Side-chain swaps in a minibinder against an extradiol dioxygenase

The target was an extradiol ring-cleavage dioxygenase from Actinomycetota.

Target sequence: MSLDRFNPDLAVHRLVQELKRDRILREEFERDPAAVAERSGLSAAEVAAIRGRDFKALFELGMHPFLLGQLSRLIFGTTEGTATSAAAEALVASLRGEDAPAS

Starting binder sequence: MSKKKLSPEELEELIAIAGIGFKIDLVIDEDVSADEAIKMVKKRLSEKEREALRRELRKEFPDNPFSSEEELDENLKRLLEAYRRERQ

Folding the sequences together gives this model.
Amino acid sequence: MSLDRFNPDLAVHRLVQELKRDRILREEFERDPAAVAERSGLSAAEVAAIRGRDFKALFELGMHPFLLGQLSRLIFGTTEGTATSAAAEALVASLRGEDAPAS
Amino acid sequence: MSKKKLSPEELEELIAIAGIGFKIDLVIDEDVSADEAIKMVKKRLSEKEREALRRELRKEFPDNPFSSEEELDENLKRLLEAYRRERQ
Repeated sequence: MSLDRFNPDLAVHRLVQELKRDRILREEFERDPAAVAERSGLSAAEVAAIRGRDFKALFELGMHPFLLGQLSRLIFGTTEGTATSAAAEALVASLRGEDAPAS
Repeated sequence: MSKKKLSPEELEELIAIAGIGFKIDLVIDEDVSADEAIKMVKKRLSEKEREALRRELRKEFPDNPFSSEEELDENLKRLLEAYRRERQ
């Protein structure tokens, strides 16, 4: 699959880049991802998808699938050992149209 | 829902690309050289995932002068170095 489905102007793309370079913002995002997304000017649809860990919805809004993988780790945080497996399960389940196994 | 329904092949490619992004992010946090990081990323990827990554990186770096064997390694190296600069 090519990148021609992604929307380069989607605001969550900017937020992901900011999270990569700002550790304090990343820590805030781990605690309350929807609040950070809302404050960062993401659309209501983007905020709702982040709140619900709905990676399929973000893909349908035009998010690059490569960045979906990175976002799953940012949402679940990198400070807990079990967060990595939970992030992977939630990502795949959401993209397949399944409920996340741990919410 | 907004777009047409993905075929099973398209869905598997979507999952593969998202999984690649996930796996690269894991490696970025490692305290290793770029050459070692490339090996770690490639070790985590299936052959199908490597082919998907090669296609995506070719779009990111279209001016790549490398041979097909070198292209993945060098483009992945460029990507990893950029991500590491962003993370401090």

All structures and binding effects described here were predicted by computation, and none was measured.

(1) The first mutant combined I24V and L26A in binder helix 1, where Ile24 rested on target Phe66 and Leu26 on target Arg73. Together the swaps were predicted to favor binding, and both were kept. Val24 still met Phe66, Ala26 only grazed Arg73, and binder Glu13 lost a hydrogen bond to the backbone of target Met1. Less hydrophobic bulk beside the charged arginine may have helped, but neither swap was tested alone.

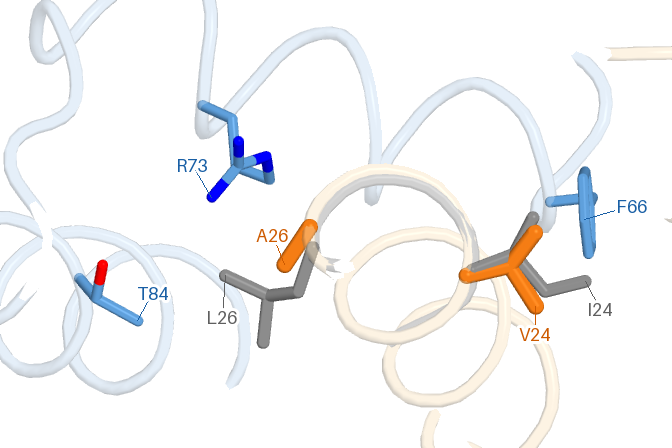
I24V and L26A, with old side chains in gray, new ones in orange, and target Phe66, Arg73 and Thr84 in blue. Dashes in these pictures mark polar contacts in a single prediction; the text counts only contacts that most of the models share.

(2) I15Y and A18I changed helix 1, where Ile15 lay against target Leu95 and Arg96, and Ala18 against target Leu91. This mutant was predicted to perform far worse than the best design so far and was dropped. It could not be placed reliably on the target. Both swaps added bulk, so crowding was a plausible cause.

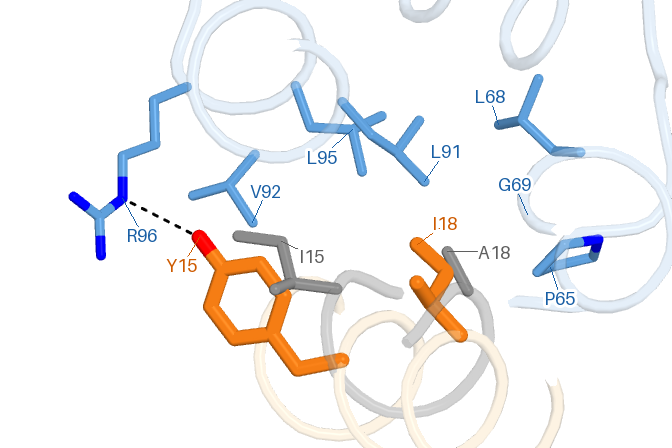
A18I and I15Y near target Pro65, Leu91, Leu95 and Arg96.

(3) K5L, L11Q and E86R altered three marginal contacts: loop residue Lys5 with target Arg5, helix 1 residue Leu11 with target Leu95, and helix 4 residue Glu86 with target Gln17 and Arg21. The direction of predicted binding was downward, and none was kept. Leu5 brushed target Lys56, Gln11 hydrogen-bonded to the backbone of target Arg96, and Arg86 hydrogen-bonded to Gln17 while leaning on Arg21. These added contacts did not explain the decline.

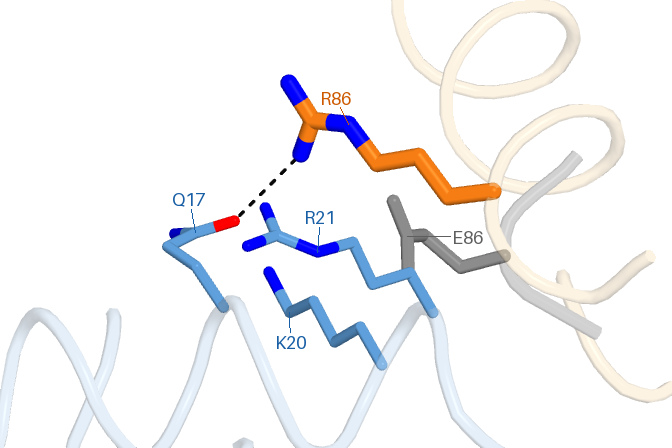
E86R near target Gln17, Lys20 and Arg21, with the old binder laid onto the new pose.

(4) E12Y replaced a helix 1 glutamate that formed a salt bridge with target Arg96. The swap strongly disfavored modelled binding and was discarded. No dependable bound arrangement emerged. Tyrosine cannot supply the negative charge that complements arginine, so the lost bridge probably mattered, although the ring itself may also have fitted poorly.

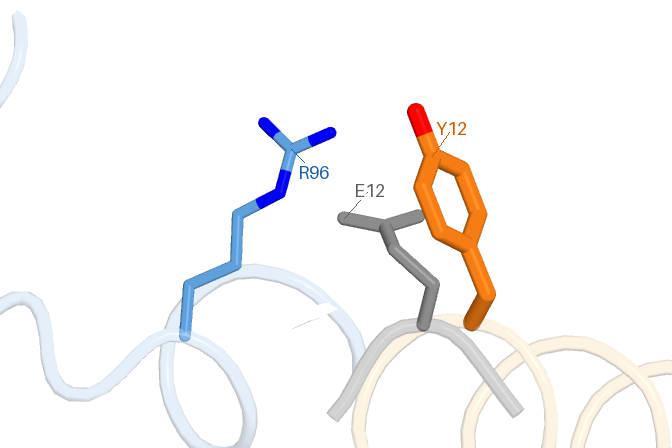
E12Y beside target Arg96.

(5) Y83E changed a helix 4 tyrosine that sat against target Phe66. In the predictions, this mutant bound better than the best design so far and took its place. Glu83 retained the Phe66 contact while adding a salt bridge to target Lys20 and a hydrogen bond to target Gln70. Glutamate apparently suited this mixed surface, offering methylene groups to the ring and a carboxylate to its polar neighbors.

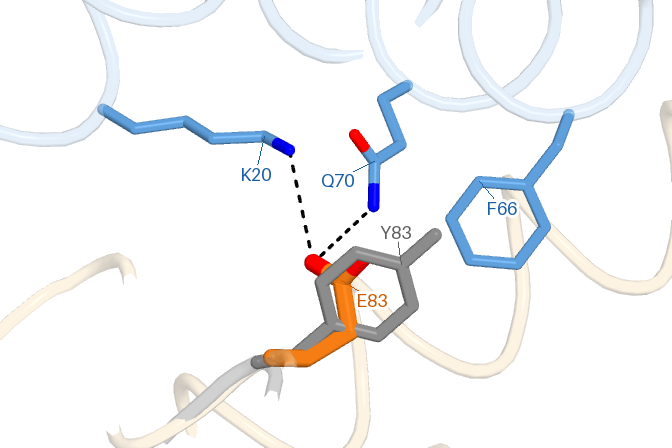
Y83E with target Lys20, Phe66 and Gln70.

(6) G21Y put an aromatic side chain into helix 1, where Gly21 had skimmed target Phe66, Gly69 and Gln70. Predicted binding moved sharply downward, and glycine stayed. The mutant had no reliable placement. Glycine lets a helix approach another surface closely, and there was probably too little room here for a ring.

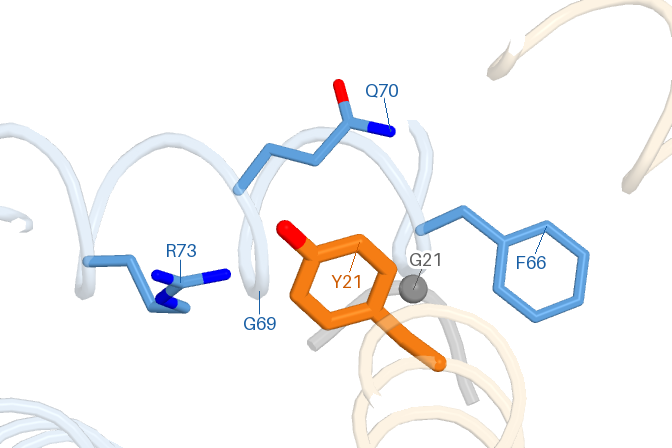
G21Y with target Phe66, Gly69, Gln70 and Arg73.

(7) L6I and A18L changed loop residue Leu6, which touched target Phe59, and helix 1 residue Ala18, which now touched target Pro65. The pair was computed to disfavor binding heavily and was set aside. Its contacts could not be assigned with confidence. A second setback with a larger residue at binder position 18 suggested limited space, though L6I could have contributed.

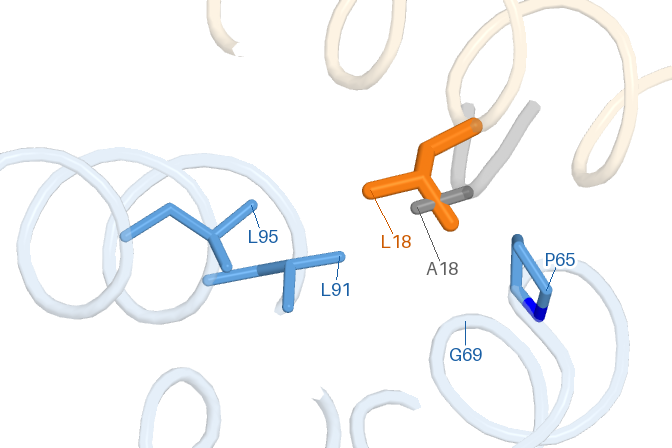
A18L among target Pro65, Gly69, Leu91 and Leu95.

(8) V24Q replaced the helix 1 valine lying on target Phe66. The mutant's predicted binding was far worse than that of the best design so far, so valine remained. No trustworthy complex was obtained. Isoleucine and valine had both been accommodated here, suggesting that the phenyl ring needed a nonpolar partner and was poorly served by a longer side chain ending in an amide.

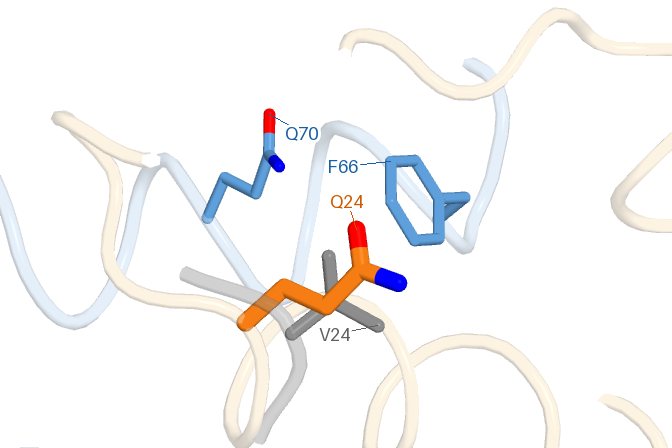
V24Q near target Phe66 and Gln70.

(9) G21I returned to the helix 1 glycine in light contact with target Phe66, Gly69 and Gln70. Computed binding went down, and the swap was rejected. Ile21 pressed on target Gly69, Gln70 and Arg73, and the binder shifted. Its Leu53 and Glu56 reached Phe66, but its Phe22 left Gly69, its Val24 left Phe66, and its Asp29 lost a salt bridge to Arg73. Like tyrosine, isoleucine seemed to obstruct the close approach that glycine allowed.

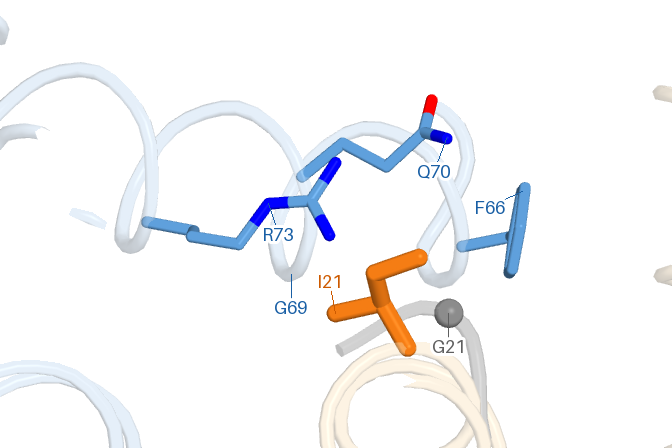
G21I with target Phe66, Gly69, Gln70 and Arg73.

(10) L79I moved the branch point of a helix 4 side chain that rested on target Phe66. The swap disfavored binding in the model and was not retained. Ile79 still touched Phe66, and binder Lys59 gained a hydrogen bond to the backbone of target Met1. The contacts left the decline unexplained, though isoleucine generally suits helices less well than leucine.

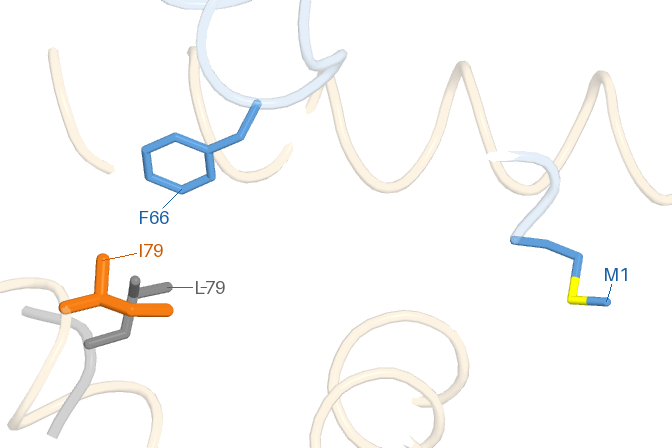
L79I near target Met1 and Phe66.

(11) A26R was paired with L79I. Ala26 in helix 1 had grazed target Arg73, while Leu79 in helix 4 met target Phe66. The mutant was predicted to fare far worse than the best design so far and was dropped. Its position on the target was uncertain. Since L79I alone had cost less, Arg26 probably added harm, perhaps through its bulk or by repelling Arg73.

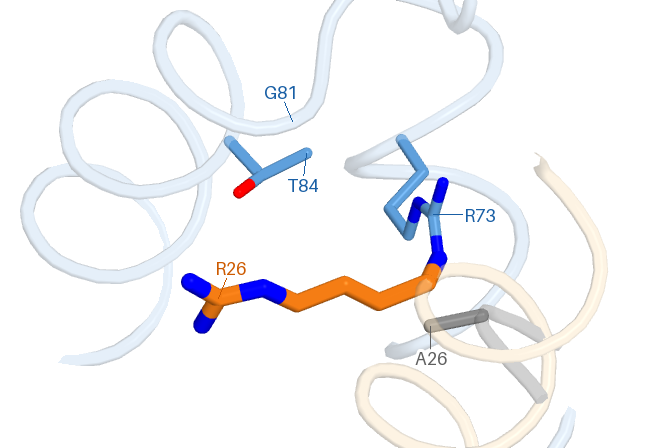
A26R near target Arg73, Gly81 and Thr84.

(12) E86A shortened a helix 4 glutamate that by now formed a salt bridge with target Lys20. The direction of predicted binding was upward, and the swap was carried forward. Ala86 made only glancing contact with target Gln17, Lys20 and Arg21, so no new interaction accounted for the gain. Binder Glu83 may have made a second bridge to Lys20 dispensable, while alanine may have steadied the helix.

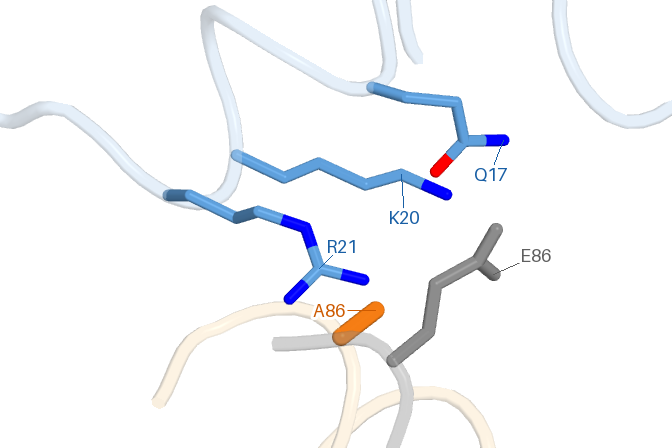
E86A near target Gln17, Lys20 and Arg21.

(13) K3L changed a binder loop lysine that had no lasting contact with the target. The swap had a roughly neutral influence on predicted binding, and lysine was retained. Leu3 lay against target Lys56, Phe59 and Leu95, and its backbone hydrogen-bonded to target Glu60. The cost of ordering a flexible chain end may have offset these contacts.

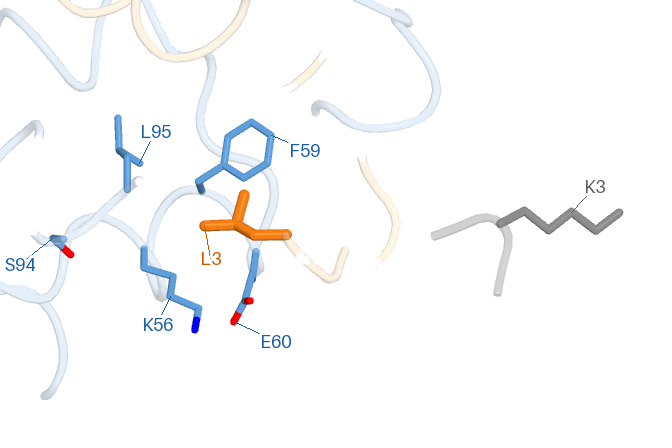
K3L near target Lys56, Phe59, Glu60 and Leu95, with the old binder laid onto the new pose.

(14) I15Y, I20V and D25N all fell in helix 1. Ile15 had touched target Val92, Leu95 and Arg96, and Ile20 target Phe66; Asp25 had met target Gln70 and formed a salt bridge with target Arg73. Modelled binding was far worse than for the best design so far, and all three were discarded. The new residues kept the same neighbors, but Asn25 offered Arg73 a hydrogen bond in place of the bridge. The lost charge and Tyr15, also present in mutant 2, were both plausible causes, with neither isolated.

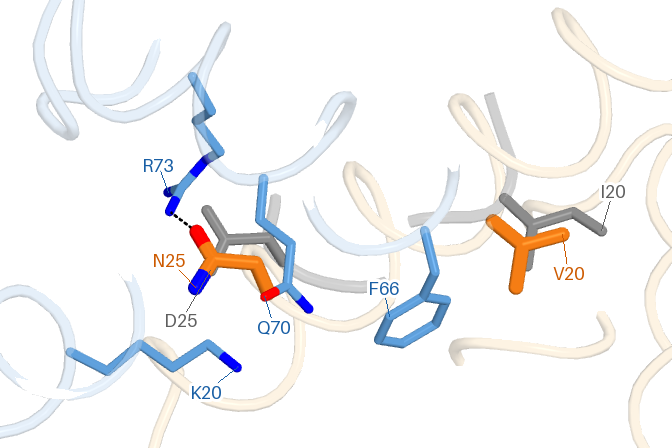
D25N and I20V with target Lys20, Phe66, Gln70 and Arg73.

(15) L11Y, F22Q and D25Q also changed helix 1. Leu11 had brushed target Leu95 and Arg96, Phe22 had covered target Gly69, Arg73, Thr84, Ala87 and Ala88, and Asp25 had paired with Arg73. Predicted binding fell steeply, and the mutant was set aside. Tyr11 reached target Asp99, and Gln22 hydrogen-bonded to target Ser72 and the backbone of Ala87 and Ala88. However, Gln25 made no salt bridge, and binder Glu83 lost contact with target Phe66 and Gln70. The new hydrogen bonds perhaps could not repay the lost charge pairing and nonpolar surface.

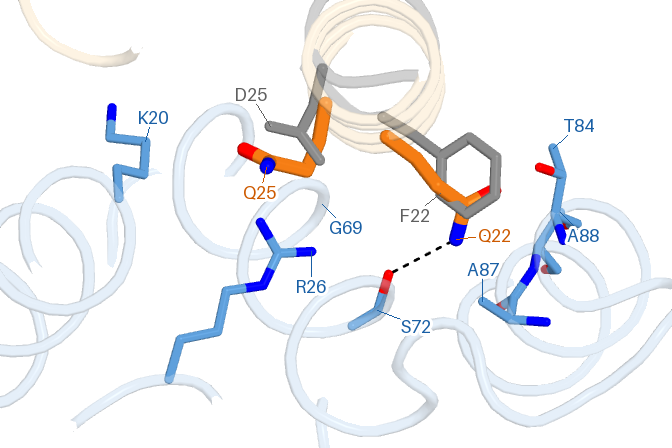
F22Q and D25Q near target Gly69, Ser72, Thr84, Ala87 and Ala88.

(16) A18Y enlarged the helix 1 alanine, then in light contact with target Pro65, Gly69, Leu91 and Leu95. This swap was predicted to disfavor binding strongly, and alanine stayed. Tyr18 lodged against target Pro65, Leu68, Leu91 and Leu95, but the binder shifted, its Leu14 losing Leu95 as its Leu11 gained that contact. Along with mutants 2 and 7, this suggested a space too small for large side chains.

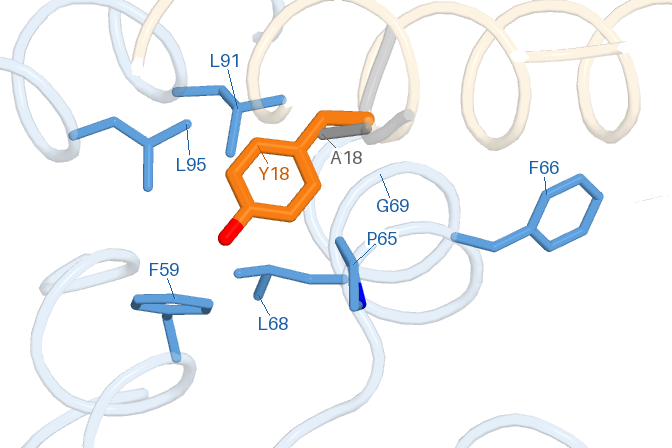
A18Y among target Pro65, Leu68, Leu91 and Leu95.

(17) K4R replaced a binder loop lysine whose backbone hydrogen-bonded to target Arg5. The mutant was computed to perform worse than the best design so far and was not kept. Arg4 scarcely reached Arg5. Binder Glu13 regained its hydrogen bond to target Met1, while binder Asp29 lost its bridge to target Arg73. Although the swap conserved charge, it may have disturbed how the loop sat.

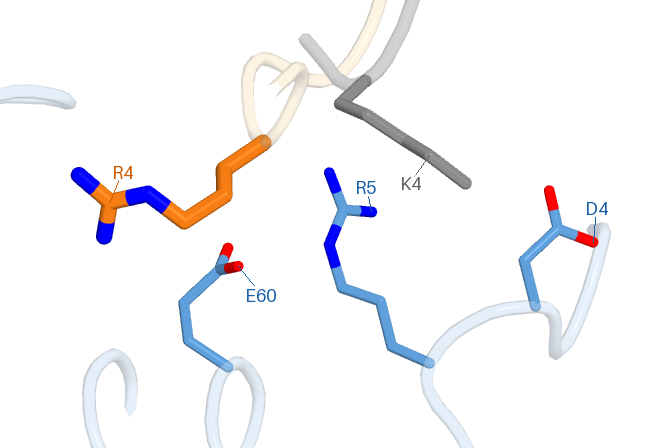
K4R near target Asp4, Arg5 and Glu60.

(18) M1S, I17V and F22I came together. The binder's Met1, in a loop, had no stable target contact. In helix 1, Ile17 touched target Pro65 and Phe66, and Phe22 covered target Gly69, Arg73, Thr84, Ala87 and Ala88. Predicted binding moved upward, and all three were kept. Ser1 remained free, Val17 held the same partners, and Ile22 traded Thr84 and Ala87 for target Leu91. Binder Leu11 also settled onto target Leu95. Smaller hydrophobic residues may have seated the helix better, although no single swap could be credited.

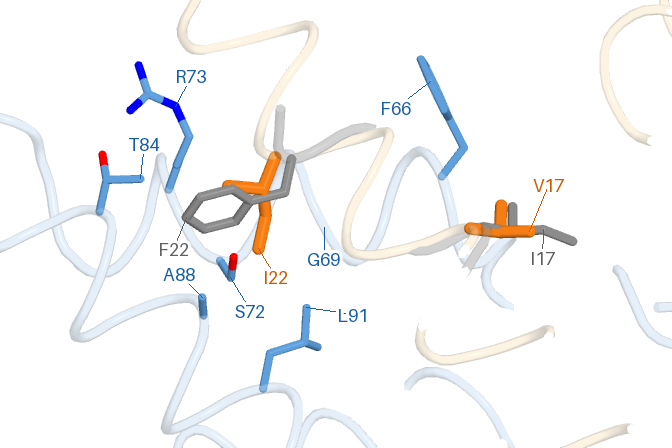
F22I and I17V near target Phe66, Gly69, Arg73, Ala88 and Leu91.

Mutant 18 was the best design overall, carrying M1S, I17V, F22I, I24V, L26A, Y83E and E86A. Its predicted binding was far better than that of the starting design, and its interface was modelled with confidence.

Final binder sequence: SSKKKLSPEELEELIAVAGIGIKVDAVIDEDVSADEAIKMVKKRLSEKEREALRRELRKEFPDNPFSSEEELDENLKRLLEAERRARQ

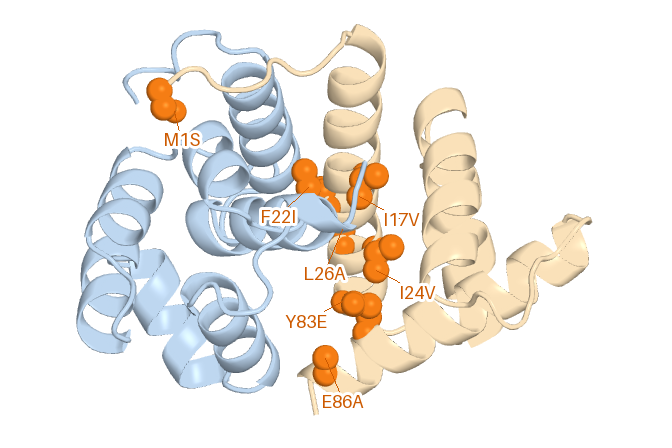
The whole final complex, with the target in pale blue, the binder in pale orange, and side chains that differ from the start as orange spheres.

The predictions favored a binder whose helix 1 presented a compact, nonpolar face. Binder Val17, Ile20 and Val24, joined by Leu79 from helix 4, gathered around target Phe66. Binder Leu6 and Leu14 covered target Phe59, while binder Leu11, Ile15, Ala18 and Ile22 lined the target helix running through Ala88 to Arg96. Glycine at binder position 21 and alanine at 18 fared better than every larger replacement tried.

Around this face, the predictions favored acidic side chains opposite the target's positive charges: binder Glu12 at target Arg96, binder Asp25 and Asp29 at target Arg73, and binder Glu83 at target Lys20. Single swaps supported Glu12 and Glu83 most directly, whereas alanine was preferred to a further acid at binder position 86.

The binder changes to avoid, by these predictions, were bulk at 18 or 21, glutamine at 24, tyrosine at 12, isoleucine at 79 and arginine at 4. Combined swaps also cast doubt on tyrosine at 15, neutral amides at 25 and arginine at 26. Extra contacts alone did not ensure better predicted binding, which tended to follow a close nonpolar fit bordered by well-placed negative charges.